Substitutions in a minibinder against an actinomycete carrier domain-containing protein

The starting design is a helical minibinder of 72 residues with no reliably predicted position on its target, a carrier domain-containing protein from Actinomycetes. The target sequence may represent just one domain of that protein.

Starting design: SNYSDEEIKAILLEILKETLAEFKAAIPGFGEKDYNKVLVSVMKKARPLGFEDVFRRNQAEFRKELEKLAKQ

Target: MHLPTLEVSVDRLMAVSRISVFDPDTPLTTSGVDSLDLMEWVYDMQEQYPDLGVDETIVESIDDTVTFRAVHQQLLAVHSTVAVAPAAGGK

Folding the sequences together gives this model.
Amino acid sequence: MHLPTLEVSVDRLMAVSRISVFDPDTPLTTSGVDSLDLMEWVYDMQEQYPDLGVDETIVESIDDTVTFRAVHQQLLAVHSTVAVAPAAGGK
Amino acid sequence: SNYSDEEIKAILLEILKETLAEFKAAIPGFGEKDYNKVLVSVMKKARPLGFEDVFRRNQAEFRKELEKLAKQ
């Protein structure tokens, strides 16, 4: 099982959103990435990493405190093995 | 570049109808859970045509049209 790094997840998000500057540690709501971008990213990740079991639920409840790093950590946590450490703090 | 927004929206509506039909044919038990996949697929088809920006600006309208068409 090949898991994406944060860098890969960010690169793919930037590609679907067509943005050239993105900081995974700032609130997603300030980034210019909209809900269609996030949905396209989820579906792209499902295609590239079919064993992850990821779906739209990891992007359903994005508030002003959620960073893309936290979303990526949740994507890793959805993977069937629980060896991936949980992300710190709430999502 | 030679089309008005209203002409582009008409073209996108036809793409939406075609894409919805493709998904209904391909997915047993197609329903509301699949609507976002249809919308993302239309957006991806709009991109090489240069129509993506018009689709995004009107996404709520296309969502409503999809809901209407899917119930027919």

All structures here are predicted, and all outcomes are computed from the modelled interface rather than measured. Each mutant is made from, and compared with, the parent sequence, meaning the best design so far. Substitutions are always in the binder, and target residues are identified as such.

1. Problem: What does N36V, in helix 2, do to the starting design? Solution: It gives a predicted loss and is not kept. A polar amide becomes a branched hydrophobic side chain, but neither design docks convincingly, so contacts cannot explain the difference.

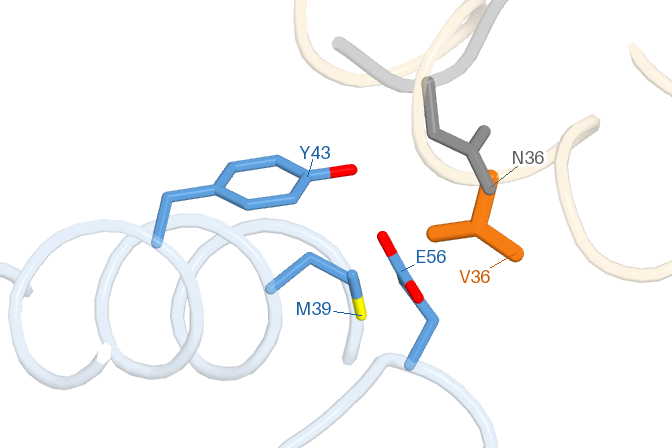
N36V is shown with target M39, Y43 and E56, with the old side chain gray, the new one orange and target residues blue. Dashes in these pictures mark polar contacts in a single prediction; the text counts only contacts that most of the models share.

2. Problem: How does N36D fare at the same position? Solution: This substitution is expected to hurt, and N36 stays. Aspartate adds a negative charge with little change in size, and the binder's placement remains too uncertain to suggest a cause.

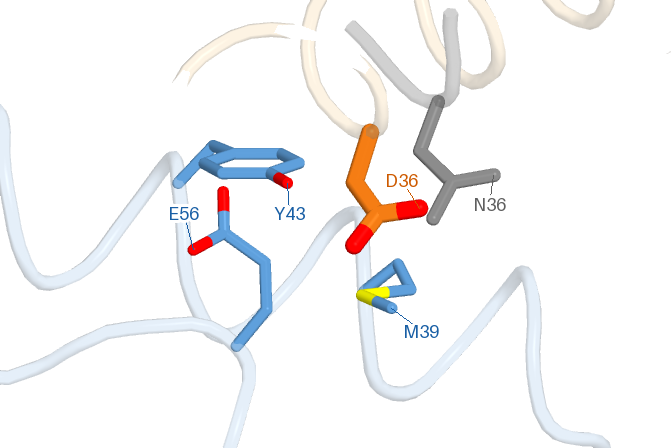
N36D is shown with target M39, Y43 and E56.

3. Problem: What follows from combining N36I, V40E and R47Y in helix 2 with Q59W in helix 3? Solution: The combination is computed to be unfavorable and is dropped. Size and charge change together, and there is no dependable model of the complex, so no single substitution can be blamed.

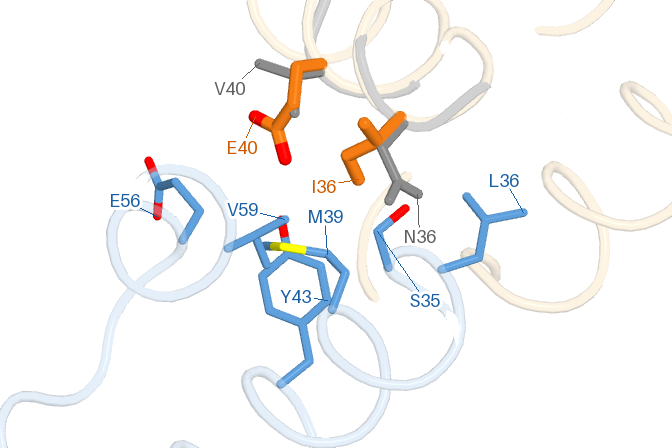
V40E and N36I appear with target S35, L36, M39, Y43, E56 and V59, with the old binder overlaid on the new pose.

4. Problem: Does K37S, in helix 2, help or hurt? Solution: It is expected to hurt, so K37 remains. A long, positive side chain becomes short and neutral, but the docking is too uncertain to show why that matters.

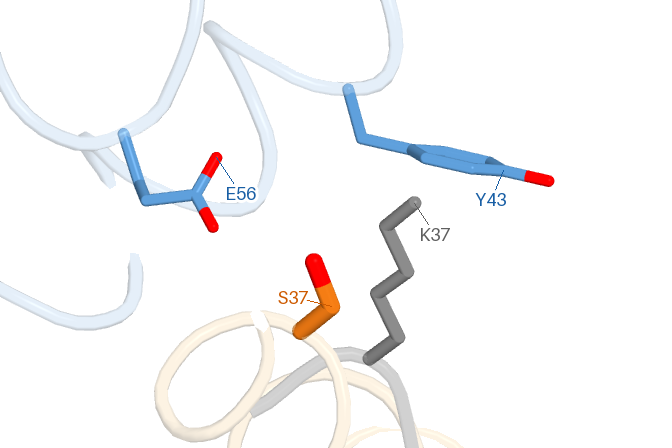
K37S is shown with target Y43 and E56.

5. Problem: What is the effect of R56N in helix 3? Solution: A loss is predicted, and the starting design remains the parent sequence. Asparagine lacks arginine's reach and charge, though neither design is placed well enough to identify a lost interaction.

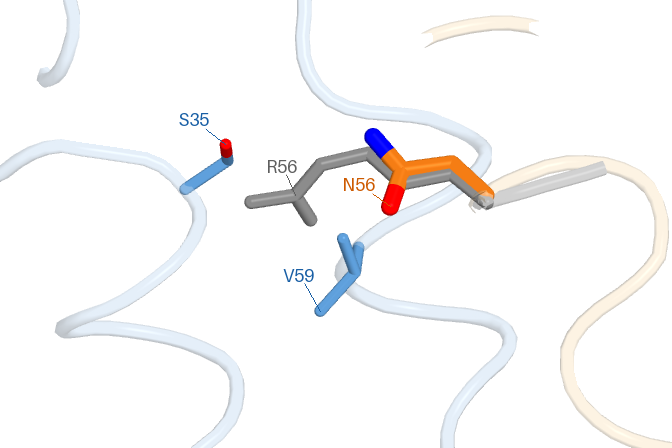
R56N appears with target S35 and V59, with the old binder overlaid on the new pose.

6. Problem: How does Q59F, in helix 3, fare? Solution: It brings a large predicted gain, and this mutant becomes the parent sequence. The binder now takes a well-defined position, with F59 resting against target L36. Covering this leucine with an aromatic ring plausibly helps settle the binder.

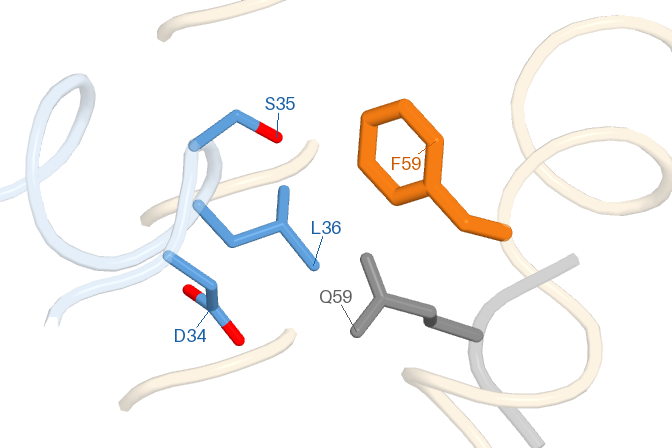
Q59F is shown with target D34, S35 and L36.

7. Problem: What does K44L do in helix 2? Solution: It is computed to be unfavorable and is discarded. Binder K44 lies against target E40 and forms a salt bridge with target D44, whereas leucine only grazes the glutamate. This acidic stretch of target helix appears to prefer a positive partner.

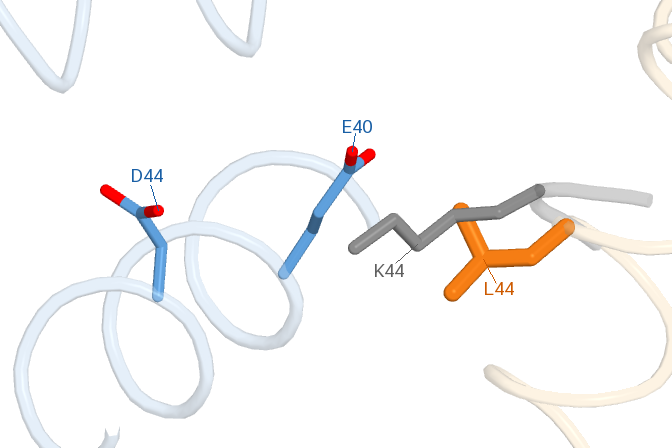
K44L is shown with target E40 and D44.

8. Problem: What happens with F59S in helix 3? Solution: The predicted loss is large, so F59 stays. Serine scarcely reaches target L36, and the salt bridge between binder K44 and target D44 also disappears. So short a side chain probably leaves the leucine poorly covered and loosens the wider interface.

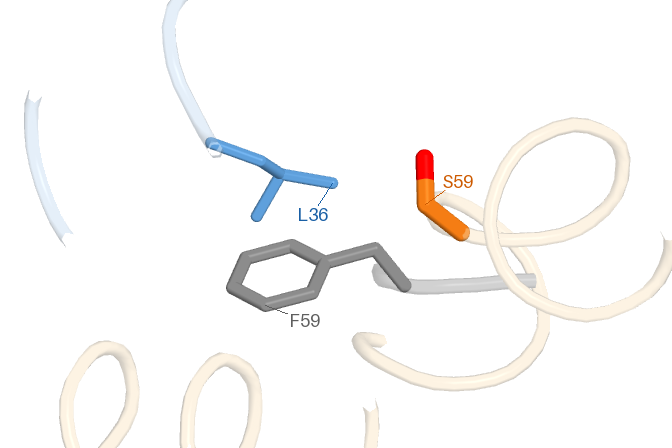
F59S is shown with target L36.

9. Problem: How does N36P compare with the parent sequence? Solution: It is predicted to be damaging and is not kept. Binder N36 sits against target M39, while proline meets target Y43 and E56 instead, and binder K44 loses its salt bridge to target D44. Proline cannot donate a backbone hydrogen bond and may disturb helix 2.

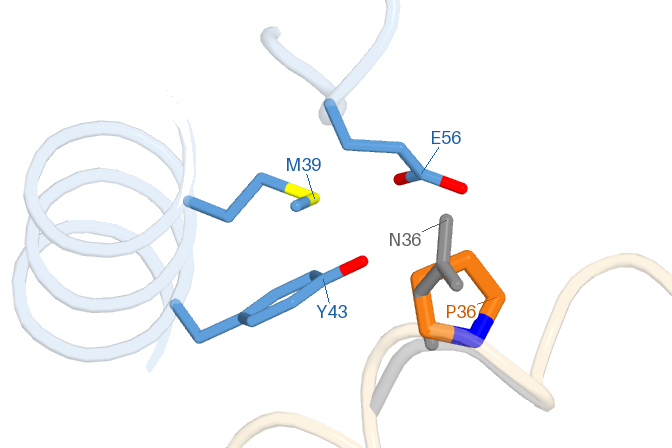
N36P is shown with target M39, Y43 and E56.

10. Problem: What results from K37R in helix 2 together with E52Y, R56K and F59E in helix 3? Solution: The set is expected to hurt and is dropped. Binder R37 stays against target Y43 and adds a hydrogen bond to target Q46. At position 52, a salt bridge with target R18 gives way to packing against it and a hydrogen bond to target D37. Binder K56 keeps the salt bridges to target D34 and D37 but no longer meets target L36. Binder E59 still touches that leucine, yet brings negative charge near target D34. This repulsion and the lost salt bridge may outweigh gains elsewhere, including binder L39 and V40 reaching target L36, but no substitution is isolated.

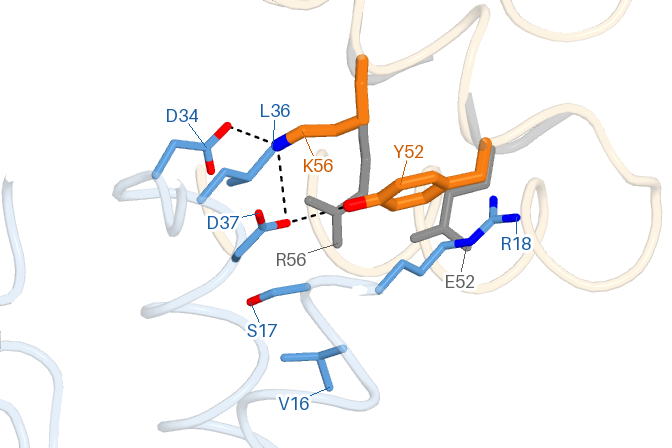
R56K and E52Y appear with target V16, S17, R18, D34, L36 and D37, with the old binder overlaid on the new pose.

11. Problem: What does R56I do in helix 3? Solution: It is predicted to be severely damaging, and R56 stays. The arginine forms salt bridges with target D34 and D37 and lies against target L36, whereas the isoleucine mutant cannot be reliably placed. Those charge pairs seem to matter more than the arginine's closeness to the positive target R18.

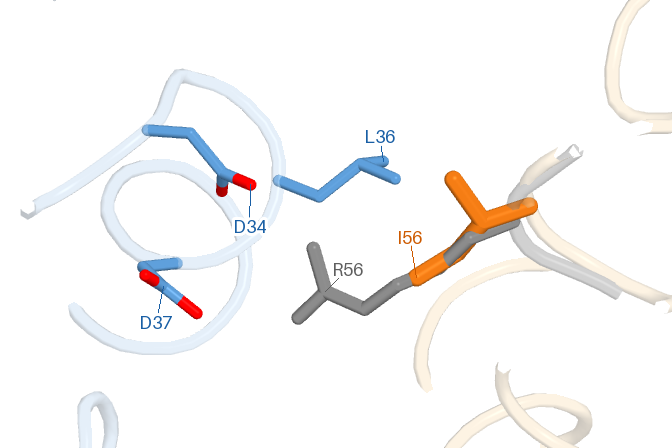
R56I appears with target D34, L36 and D37, with the mutant overlaid on the earlier design's pose.

12. Problem: Does K44Y, in helix 2, help or hurt? Solution: It is expected to hurt greatly and is discarded. Where lysine engages target E40 and D44, tyrosine leaves the whole docking uncertain. As with K44L, the missing positive charge is a likely cause, and the bulky ring may add to the cost.

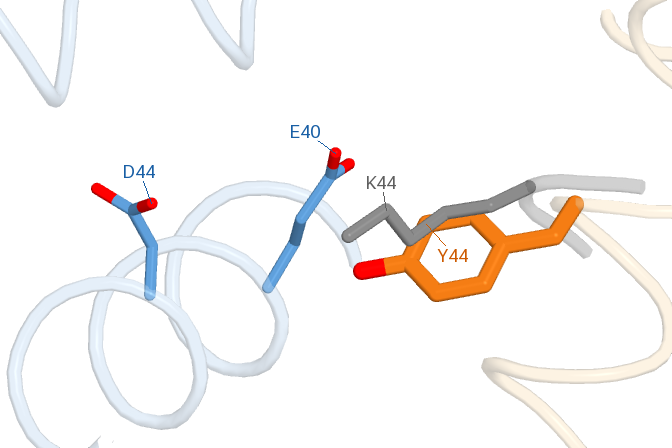
K44Y is shown with target E40 and D44.

13. Problem: What is the effect of K33R in helix 2? Solution: It is predicted to be tolerated, with essentially no change, and the parent sequence keeps K33. Either side chain only brushes target E56, so exchanging one positive residue for another probably alters little.

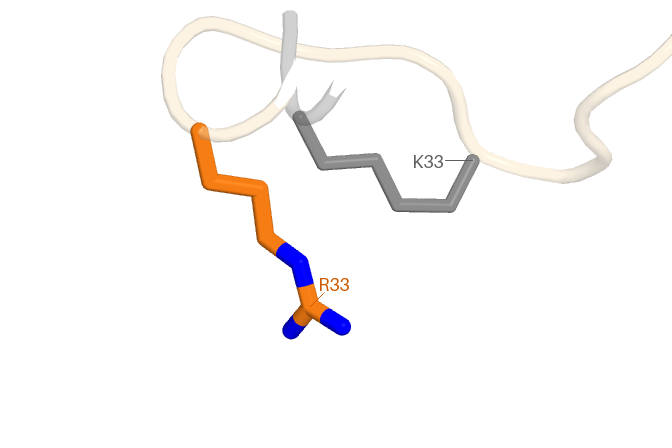
K33R is shown with no target residue close enough to be drawn.

14. Problem: How does N36E, in helix 2, fare? Solution: The result is a predicted loss, so N36 remains. Glutamate preserves the contact with target M39, but its long side chain carries negative charge close to target E56, which may repel it.

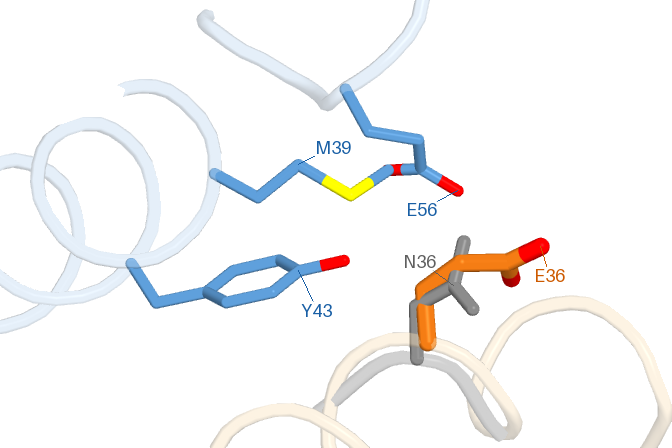
N36E is shown with target M39, Y43 and E56.

15. Problem: What happens with M43R in helix 2? Solution: It is computed to be favorable and joins Q59F in the parent sequence. Methionine lies against target L36 and E40. Arginine keeps the leucine contact and forms salt bridges with target D37 and E40, suggesting that a long stem with a positive tip suits a hydrophobic spot bordered by acids. Elsewhere, binder N36 and V40 reach target L36 and binder D53 pairs with target R18, while binder R56 lets go of target D34 and L36.

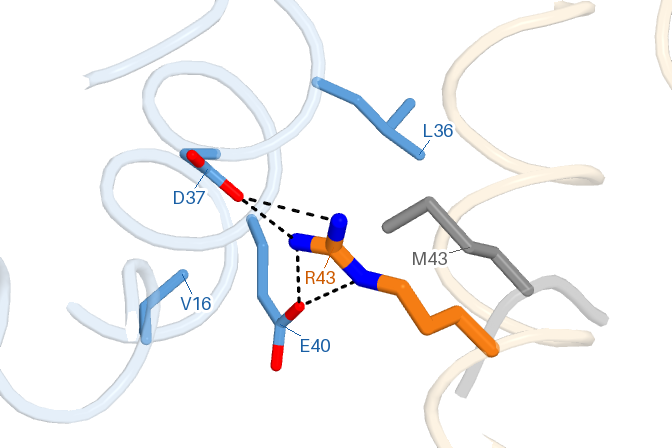
M43R is shown with target V16, L36, D37 and E40.

16. Problem: What follows from K33R, N36H, R43H and K44Q, all in helix 2? Solution: Together they are predicted to be damaging and are dropped. The binder sits differently, with H36 against target S35 and V59, and H43 against target Y43 and E56, hydrogen bonding to the tyrosine. Binder Q44 only skims target E56 and T57, and binder R33 has no lasting partner. Losing the salt bridges from positions 43 and 44 to target D37, E40 and D44 plausibly contributes, though the individual effects cannot be separated.

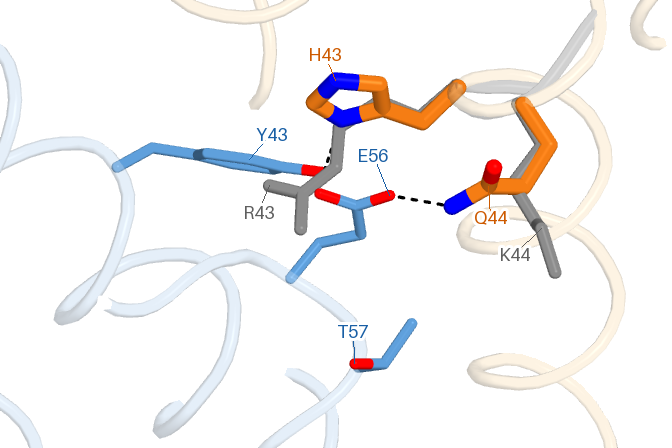
R43H and K44Q appear with target Y43, E56 and T57, with the old binder overlaid on the new pose.

17. Problem: What results from G29D in a loop, N36D and P48K in helix 2, and F59Q in helix 3? Solution: The set is predicted to be advantageous and is carried forward. Binder D36 keeps the contacts with target L36 and M39. Binder Q59 stays against target L36 and adds a hydrogen bond to target D34, while binder K37 gains a backbone hydrogen bond with target Y43. Positions 29 and 48 have no persistent target partner before or after, although replacing proline might steady the helix. No substitution can be credited alone. N36D is unfavorable in the starting design, which also has Q59, so the value of these residues may depend on their surroundings.

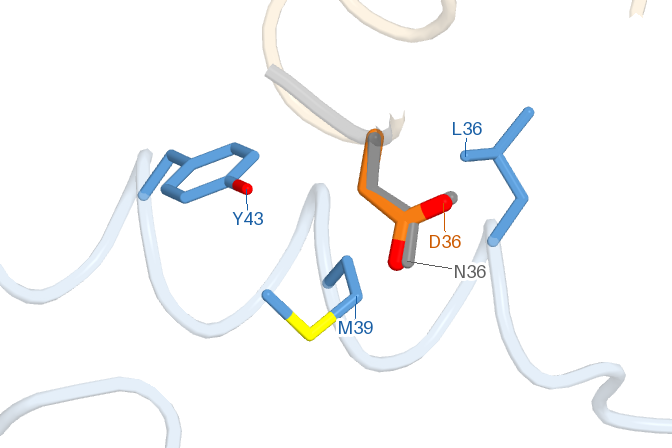
N36D is shown with target L36, M39 and Y43.

Mutant 17 is the best design overall, with a large predicted gain over the start and a confidently modelled interface. It carries G29D, N36D, M43R and P48K, while position 59 has returned to its original glutamine.

Final design: SNYSDEEIKAILLEILKETLAEFKAAIPDFGEKDYDKVLVSVRKKARKLGFEDVFRRNQAEFRKELEKLAKQ

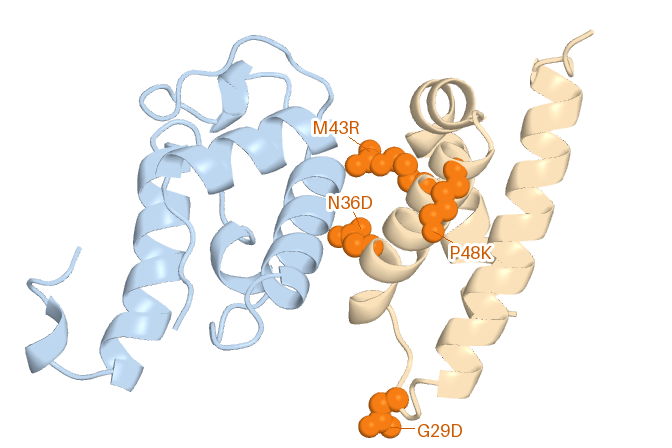
The whole final complex is shown with the target pale blue, the binder pale orange and the side chains that differ from the start as orange spheres.

The predictions favor a binder that covers target L36 and meets the acids around it with long, positive side chains. In helix 2, binder R43 pairs with target D37 and E40, binder K44 with target D44, and binder R47 with target E40. In helix 3, binder R56 pairs with target D37, while the acidic binder residues E52 and D53 complement target R18. Single substitutions give the most direct support for positive residues at 43, 44 and 56.

Binder D36, L39, V40, R43 and Q59 surround target L36, and binder K37 and V40 lie against target Y43. Position 59 appears to need enough length to reach the leucine, with phenylalanine or glutamine serving in different backgrounds. The predictions argue against serine at 59, leucine or tyrosine at 44, isoleucine or asparagine at 56, and valine, proline or glutamate at 36. They also suggest caution over placing negative charge close to target D34 or E56.